# Side-chain replacements in an antibody against CzrA

An arginine projects from a loop of the target, the HTH-type transcriptional repressor CzrA from Actinomycetes, and in the starting model both chains of an antibody Fv met around it. Every structure and binding effect described here was computed, and none was measured.

Target sequence: MTAARLTDEDAATYAGWFKALADPMRVRLLHLLAGELRPMTVGEITEHLPIGQSTVSHHLKTLAEVRFVLAERHGTSTRYEVNTACLDCFPAAVRAILGRP

Starting antibody: VH: QITLKESGPTLVKPTQTLTLTCSFSGFSLSTSGMGVGWIRQPPGKALEWLALIFWNDSKAHTTSLKTRLTISKDTSKNQVVLTMTNMDPVDTATYYCARGIYSHPRLVTFYDIWGQGTTVTVSS VL: ELVLTQPPSVSAAPGQKVTISCSGSSSDSDLLGVSWYQQLPGTAPKLLIYDNSKRPSGIPDRFSGSKSGTSATLGITGLQTGDEADYYCGTEDSLSRGTVFGGGTELTVL

Modelled complex:
């Protein structure tokens, strides 16, 4: 029968994924988190990037909204880490868009 | 057929540590996207999510109980273990384990197969 | 910190349609993938709906789900007395890892 059609909701999700990474600083932030192998606070992340803490916090929110980073409360602070369940997110998105899931 | 079954003590005293084991069959925690979660329900009350462990050993715990909860897995035995310290009478509940499926592309977990639950009473 | 609010109870006669709402507390964030669970008296919860609107195998199509922004709805048509149960919605906050369940809705078939 007809191949499974990409739903409007799925297309919006994938567009959001690409938009979240359409900023070099967010790419660098993801790279930093992936290399640290541990959750980090906004303050700790800011020490490694040439941007202010409020900008880092904004970038983390953008990445968390698409689940590329995960947040976890640790006492009074929030720590962030890369979502390792999403290692295959972009390849899977491309396969779905091209009809090759 | 996929099944999960909770085991452990049905009665514990206040301050003791509760250890519950979820034994499952029909799926493997080595399979990408699979997890096992724990949910409890006090008598006559709503479901309360406790913790989750994924195939890649990623873990999550409800914030209010994080310091009291430990979750671990033994993939070769198809078992997940929940440990909850410093039990109190308010922790009296039915404890369920359930298979968690990490959805794609929404990237959230839903629980598709549940165990029967085990009732744990915390009393002197 | 997401909270899911459901009506405490709903009721309708056999054969009628009911809807059960699930409203998220955050006005700035849409609900992610919403799931719905049925808990018959004395039994474990059972998955009815996942990913907002998908039914697992074995769930009849008289159960339906939808999501609009910060709220979700479970619909049950052709109501049967065997549908008397508690119903829970569940999802995750975009800024957390854990599952949040709604407070539950008791469905009574009169």
């Amino acid at each position: 029968m007809t191949a499974a059609r990409l739903t409007d909701e799925d297309a919006a999700t994938y567009a959001g994924w690409f938009k979240a990474l359409a900023d070099p600083m967010r790419v660098r932030l993801l790279h930093l988190l992936a290399g640290e192998l541990r959750p980090m606070t906004v303050g700790e992340i800011t020490e490694h990037l040439p941007i202010g803490q409020s900008t880092v916090s904004h970038h983390l929110k953008t990445l968390a909204e698409v689940r590329f980073v995960l947040a976890e409360r640790h006492g009074t602070s929030t720590r962030y880490e890369v979502n390792t369940a999403c290692l295959d997110c972009f390849p899977a998105a491309v396969r779905a868009i091209l009809g090759r899931p | 057929q996929i099944t999960l079954k909770e085991s452990g003590p049905t009665l514990v005293k206040p301050t003791q540590t509760l250890t519950l084991t979820c034994s499952f069959s029909g799926f493997s925690l080595s399979t990408s996207g699979m997890g096992v979660g724990w949910i409890r329900q006090p008598p006559g009350k709503a479901l309360e999510w406790l913790a989750l462990i994924f195939w890649n050993d990623s873990k999550a715990h409800t914030t209010s109980l994080k310091t009291r909860l430990t979750i671990s897995k033994d993939t070769s035995k198809n078992q997940v273990v929940l440990t909850m310290t410093n039990m109190d009478p308010v922790d009296t509940a039915t404890y369920y384990c359930a298979r968690g499926i990490y959805s794609h592309p929404r990237l959230v977990t839903f629980y598709d197969i549940w165990g029967q639950g085990t009732t744990v009473t915390v009393s002197s | 910190e997401l909270v899911l609010t459901q009506p405490p109870s709903v009721s309708a006669a056999p054969g009628q349609k009911v809807t059960i709402s699930c409203s998220g507390s955050s006005s700035d964030s849409d609900l992610l993938g919403v799931s719905w669970y049925q808990q018959l008296p004395g039994t474990a919860p059972k998955l009815l709906i996942y990913d907002n609107s998908k039914r697992p195998s074995g769930i009849p199509d008289r159960f339906s789900g939808s999501k609009s922004g910060t709220s979700a709805t479970l619909g049950i048509t052709g109501l049967q007395t065997g549908d008397e149960a508690d119903y829970y919605c569940g999802t995750e906050d975009s800024l957390s890892r854990g599952t949040v369940f709604g407070g539950g809705t008791e469905l009574t078939v009169l």

Antibody residues are marked heavy or light and numbered sequentially along each chain; unmarked residues belong to the target. Initially, light CDR-L3 engaged that arginine, R67, while heavy CDR-H3 lay along the helix spanning E9 to W17 and CDR-H2 met T84 and A85. Each candidate was made from and compared with the baseline, the best design up to that point.

## Heavy L107Q

With heavy L107Q in CDR-H3, the antibody was predicted to bind more tightly, and this candidate became the baseline. Leucine had rested against W17, R67 and C89. Glutamine still lay against W17 and R67, exchanged C89 for C86, and hydrogen-bonded to the V66 backbone. Its amide probably suited a spot where nonpolar surface adjoined exposed backbone, although contacts also shifted elsewhere, including a new hydrogen bond from heavy S32 to D88.

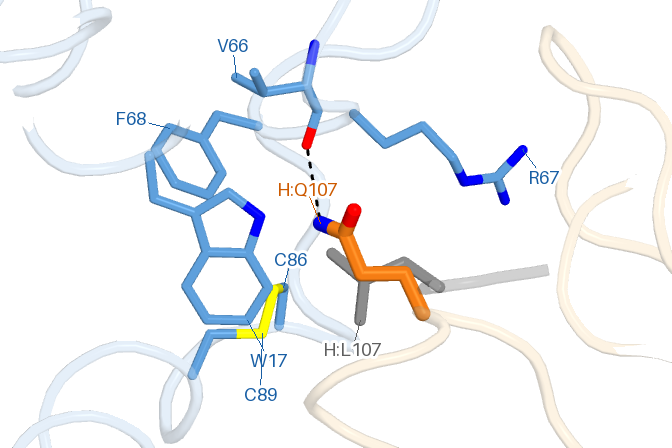
Heavy L107Q, with the old side chain gray, the new one orange, and target residues including W17, V66 and R67 blue. These views use one predicted model apiece and draw its polar contacts as dashes; the text follows the consensus of the predictions, so the two can differ.

## Heavy Y102W and heavy R106N

Together, the CDR-H3 replacements heavy Y102W and heavy R106N had a strongly negative predicted effect. Tyrosine had covered A85 and C86, while arginine had formed salt bridges with E9 and D10 and a hydrogen bond with T13. Neither new residue could be placed reliably. Lost charge or added ring bulk could have been responsible.

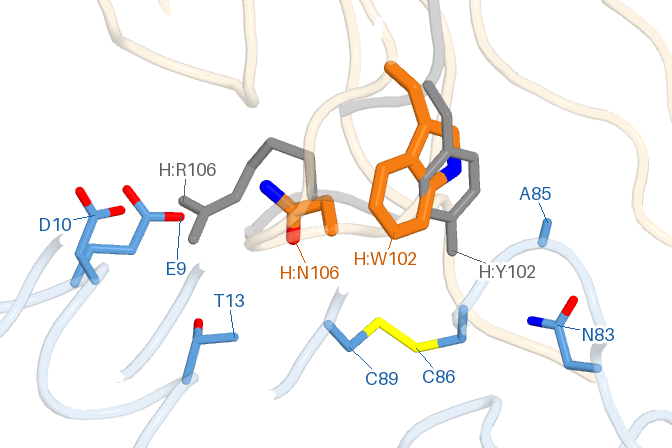
Heavy Y102W and heavy R106N, with target E9, D10, T13, A85 and C86.

## Light N52R

The candidate carrying light N52R in CDR-L2 was predicted to bind more weakly. Asparagine had only grazed E9. Arginine might have been expected to pair with that acid, but its position was uncertain, and the contacts left the loss unexplained.

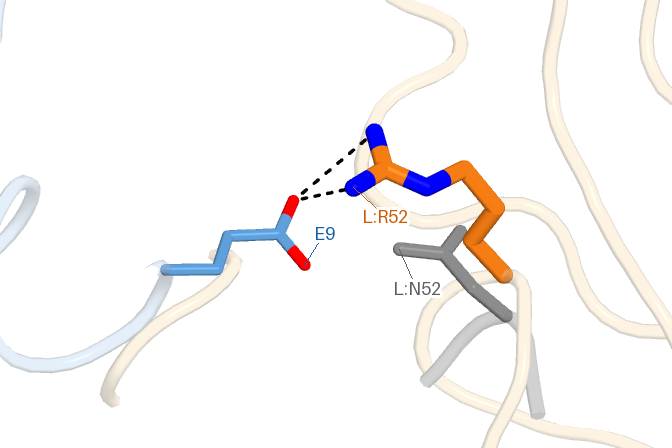
Light N52R, with target E9.

## Light L32I

Light L32I, in CDR-L1, left predicted binding about the same and was not kept. Both isomers leaned on R67, suggesting that this nonpolar contact tolerated a change in branching.

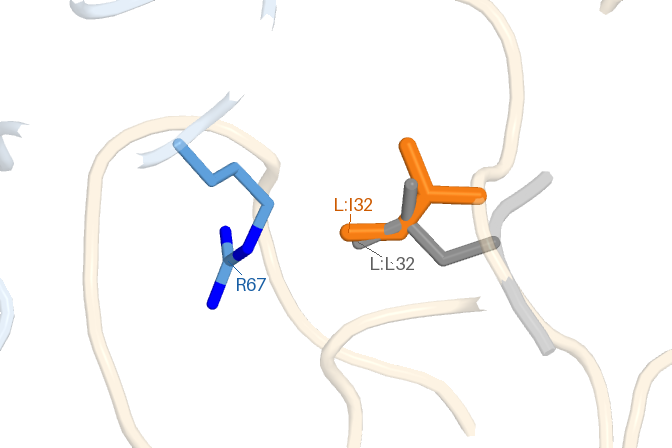
Light L32I, with target R67.

## Light E92W

For light E92W in CDR-L3, the predicted effect was strongly negative. Glutamate had formed a salt bridge with R67, which a bulky, neutral tryptophan cannot supply. Losing that pairing was a plausible cause, though the model gave no dependable position for the ring.

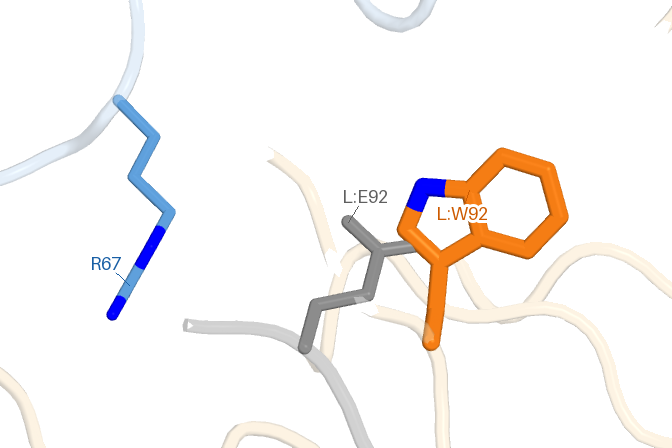
Light E92W, with target R67.

## Heavy P105G

After heavy P105G in CDR-H3, the antibody was predicted to bind much more weakly. Proline had sat against D10 and Y14 on the helix, whereas glycine's placement was unresolved. Proline restricts the backbone and glycine frees it, so the replacement may have cost both contact surface and loop shape.

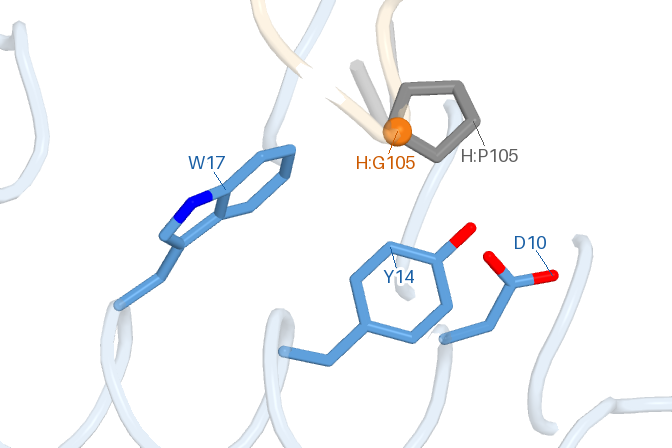
Heavy P105G, with target D10, Y14 and W17.

## Heavy F54Y

The predicted effect of heavy F54Y in CDR-H2 was roughly neutral, and the baseline stood. Either ring lay against A85, and the added hydroxyl found no target partner.

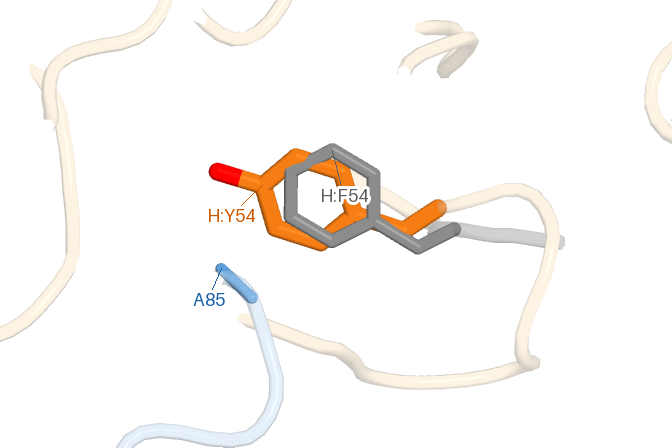
Heavy F54Y, with target A85.

## Light N52M

Light N52M gave a candidate predicted to bind far more weakly. Asparagine's contact with E9 had been marginal, and methionine could not be located with confidence. Since arginine had also lost ground, this CDR-L2 position may have preferred a short polar residue, for reasons the contacts did not reveal.

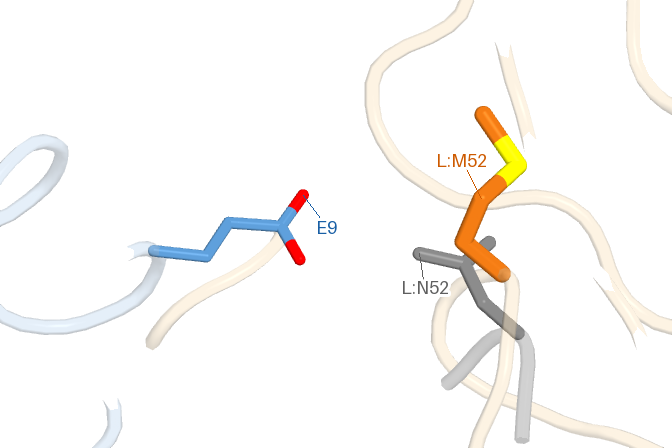
Light N52M, with target E9.

## Heavy F54S and heavy R106S

Combining heavy F54S in CDR-H2 with heavy R106S in CDR-H3 had a negative predicted effect. The pair removed the ring beside A85 and the arginine engaging E9, D10 and T13. Serine was probably too short to substitute, but both placements were uncertain and the effects could not be separated.

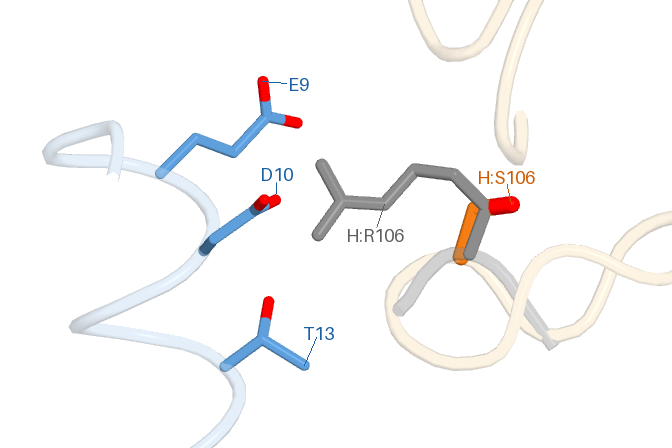
Heavy R106S, with target E9, D10 and T13.

## Light S94R

The candidate with light S94R in CDR-L3 was predicted to bind more tightly and became the baseline. The position retained its backbone hydrogen bond to R67, while the longer side chain lay along E65 and R67 and hydrogen-bonded to the E65 backbone. Arginine's reach and positive charge probably suited this acidic helix end.

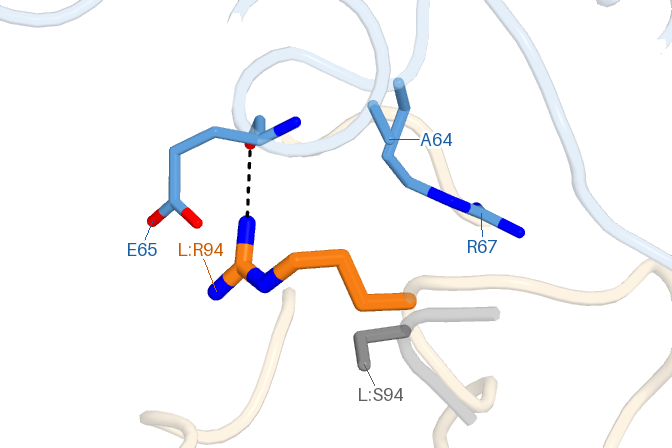
Light S94R, with target A64, E65 and R67.

## Heavy S32K

Predicted binding was essentially unchanged by heavy S32K in CDR-H1, so serine stayed. Lysine lay against D88 and replaced a hydrogen bond to it with a salt bridge, while heavy Q107 lost contact with C86. The cost of desolvating and ordering lysine may have offset the attraction.

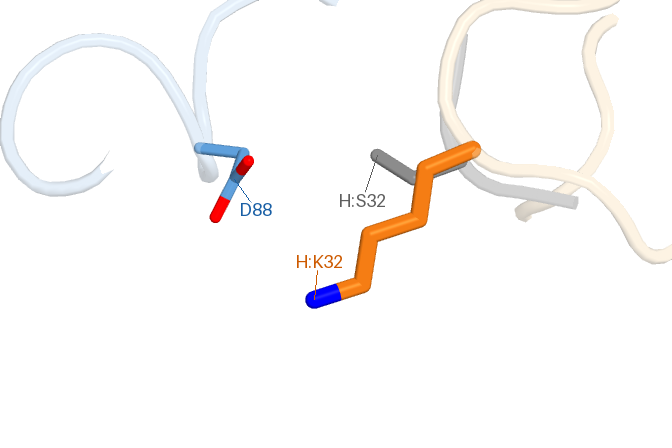
Heavy S32K, with target D88.

## Heavy P105M

Heavy P105M had a negative predicted effect. Methionine kept proline's contacts with D10 and Y14 and also reached T13, but neighbouring heavy R106 lost its hydrogen bond to T13. Taken with the glycine result, this suggested that proline's shape mattered more to CDR-H3 than extra surface.

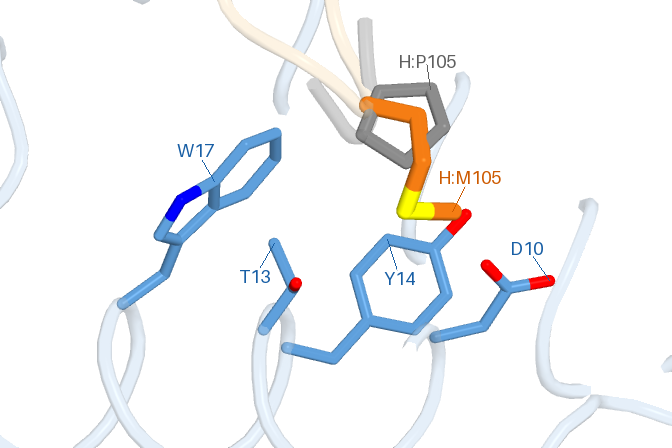
Heavy P105M, with target D10, T13, Y14 and W17.

## Heavy Y102L

With heavy Y102L, the antibody was predicted to bind more weakly. Tyrosine had touched A85 and C86, but leucine reached only A85. Heavy H104 left D88 for Y14 and W17, and heavy R106 lost its links to D10 and T13. The tyrosine may therefore have helped position the rest of CDR-H3.

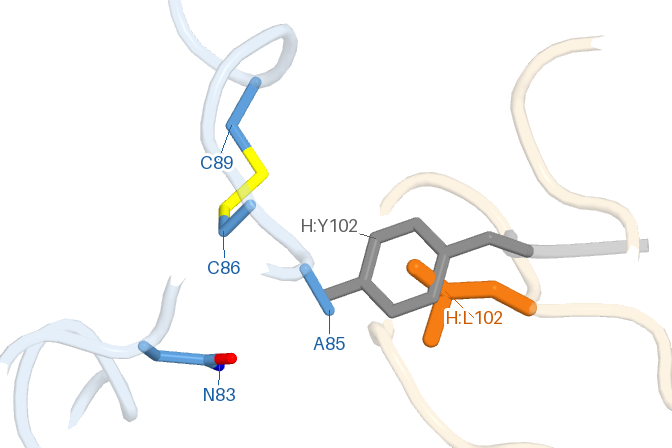
Heavy Y102L, with target N83, A85, C86 and C89.

## Heavy H104F and light R97N

Pairing heavy H104F in CDR-H3 with light R97N in CDR-L3 had a strongly positive predicted effect, and both entered the baseline. Histidine had lain against D88 and A92; phenylalanine added C89, plausibly a better match for this partly nonpolar helix surface. On the light chain, arginine's contact with L70 and hydrogen bond to T84 gave way to asparagine's hydrogen bonds with R67 and N83. Removing a positive charge near R67 may also have helped. Neither replacement was tested alone, so the credit belonged to the pair.

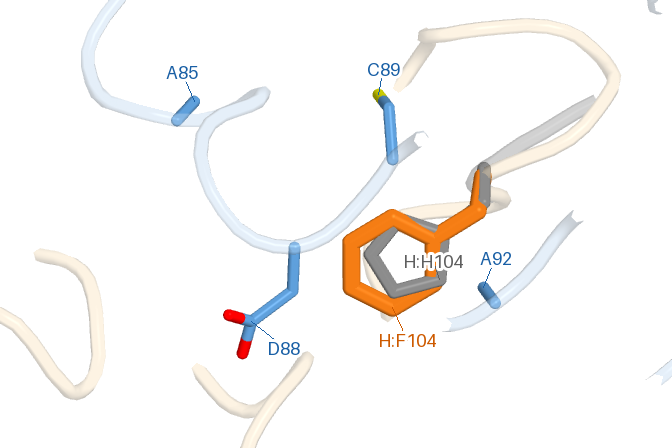
Heavy H104F, with target A85, D88, C89 and A92.

## Light S96W

For light S96W in CDR-L3, the predicted effect was negative. The backbone hydrogen bond to R67 survived, but the ring added no contact, and heavy Y102 parted from C86. The extra bulk may have disturbed the fit indirectly.

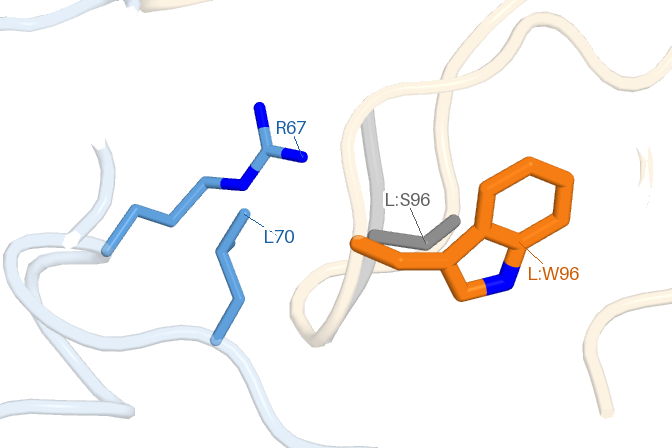
Light S96W, with target R67 and L70.

## Heavy R106K and light E92P

A candidate combining heavy R106K in CDR-H3 and light E92P in CDR-L3 was predicted to bind much more weakly. Lysine preserved the salt bridge to E9 but not the links to D10 and T13. Proline merely brushed R67, where glutamate had paired with its charge. Light R94 also lost its hold on E65. These losses apparently outweighed new contacts elsewhere with A85 and W17, though neither replacement could be singled out.

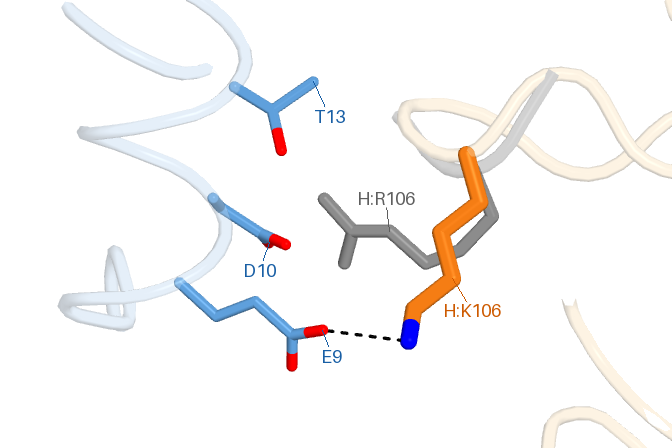
Heavy R106K, with target E9, D10 and T13.

## Heavy P105A and heavy R106S

The adjacent CDR-H3 replacements heavy P105A and heavy R106S had a negative predicted effect. Where proline had pressed against D10 and Y14, alanine only skimmed the helix. Serine made no lasting target contact in place of arginine's salt bridges, and heavy Q107 lost a hydrogen bond to W17. Shortening both residues probably loosened the loop's grip.

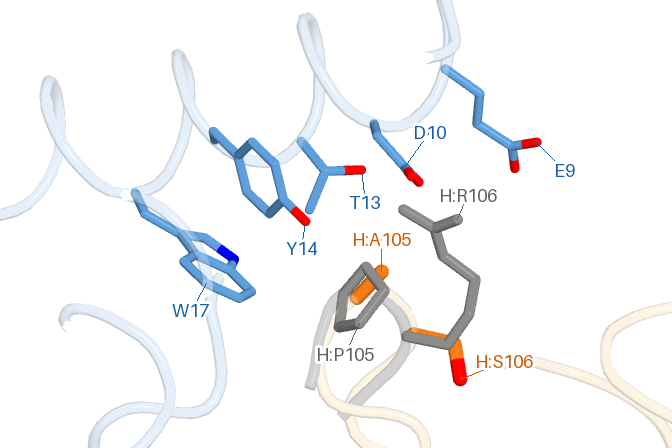
Heavy P105A and heavy R106S, with target E9, D10, T13, Y14 and W17.

## The design with heavy L107Q, heavy H104F, light S94R and light R97N

The best design carried these four replacements. It was predicted to bind far more tightly than the starting antibody, and its interface was modelled with confidence.

Final antibody: VH: QITLKESGPTLVKPTQTLTLTCSFSGFSLSTSGMGVGWIRQPPGKALEWLALIFWNDSKAHTTSLKTRLTISKDTSKNQVVLTMTNMDPVDTATYYCARGIYSFPRQVTFYDIWGQGTTVTVSS VL: ELVLTQPPSVSAAPGQKVTISCSGSSSDSDLLGVSWYQQLPGTAPKLLIYDNSKRPSGIPDRFSGSKSGTSATLGITGLQTGDEADYYCGTEDRLSNGTVFGGGTELTVL

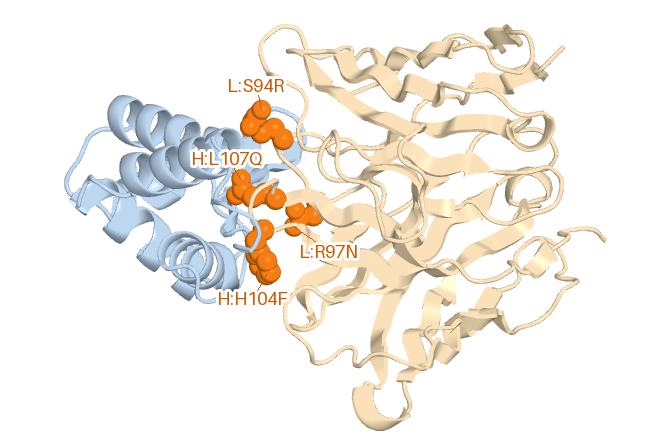
The whole final complex, with the target pale blue, the antibody pale orange, and side chains that differ from the start as orange spheres.

## What the predictions favored

Around target R67, the predictions favored an acid at light 92 and a network of hydrogen bonds. Glutamine at heavy 107 reached the V66 backbone while lying against W17, and arginine at light 94 reached E65, forming a salt bridge in the final model. A small amide at light 97 was favored together with a nonpolar ring at heavy 104, which faced C89 and A92.

Along the helix bearing E9 and D10, they favored proline at heavy 105 and probably arginine at heavy 106, although that arginine was only ever replaced alongside another residue. Against A85 and C86, tyrosine at heavy 102 fared best.

The changes to avoid were those that removed the charge partners of R67 or the acidic helix, replaced the CDR-H3 proline, or put larger residues at light 52 or light 96. Conservative replacements at light 32 and heavy 54, and lysine at heavy 32, were tolerated but brought no predicted gain.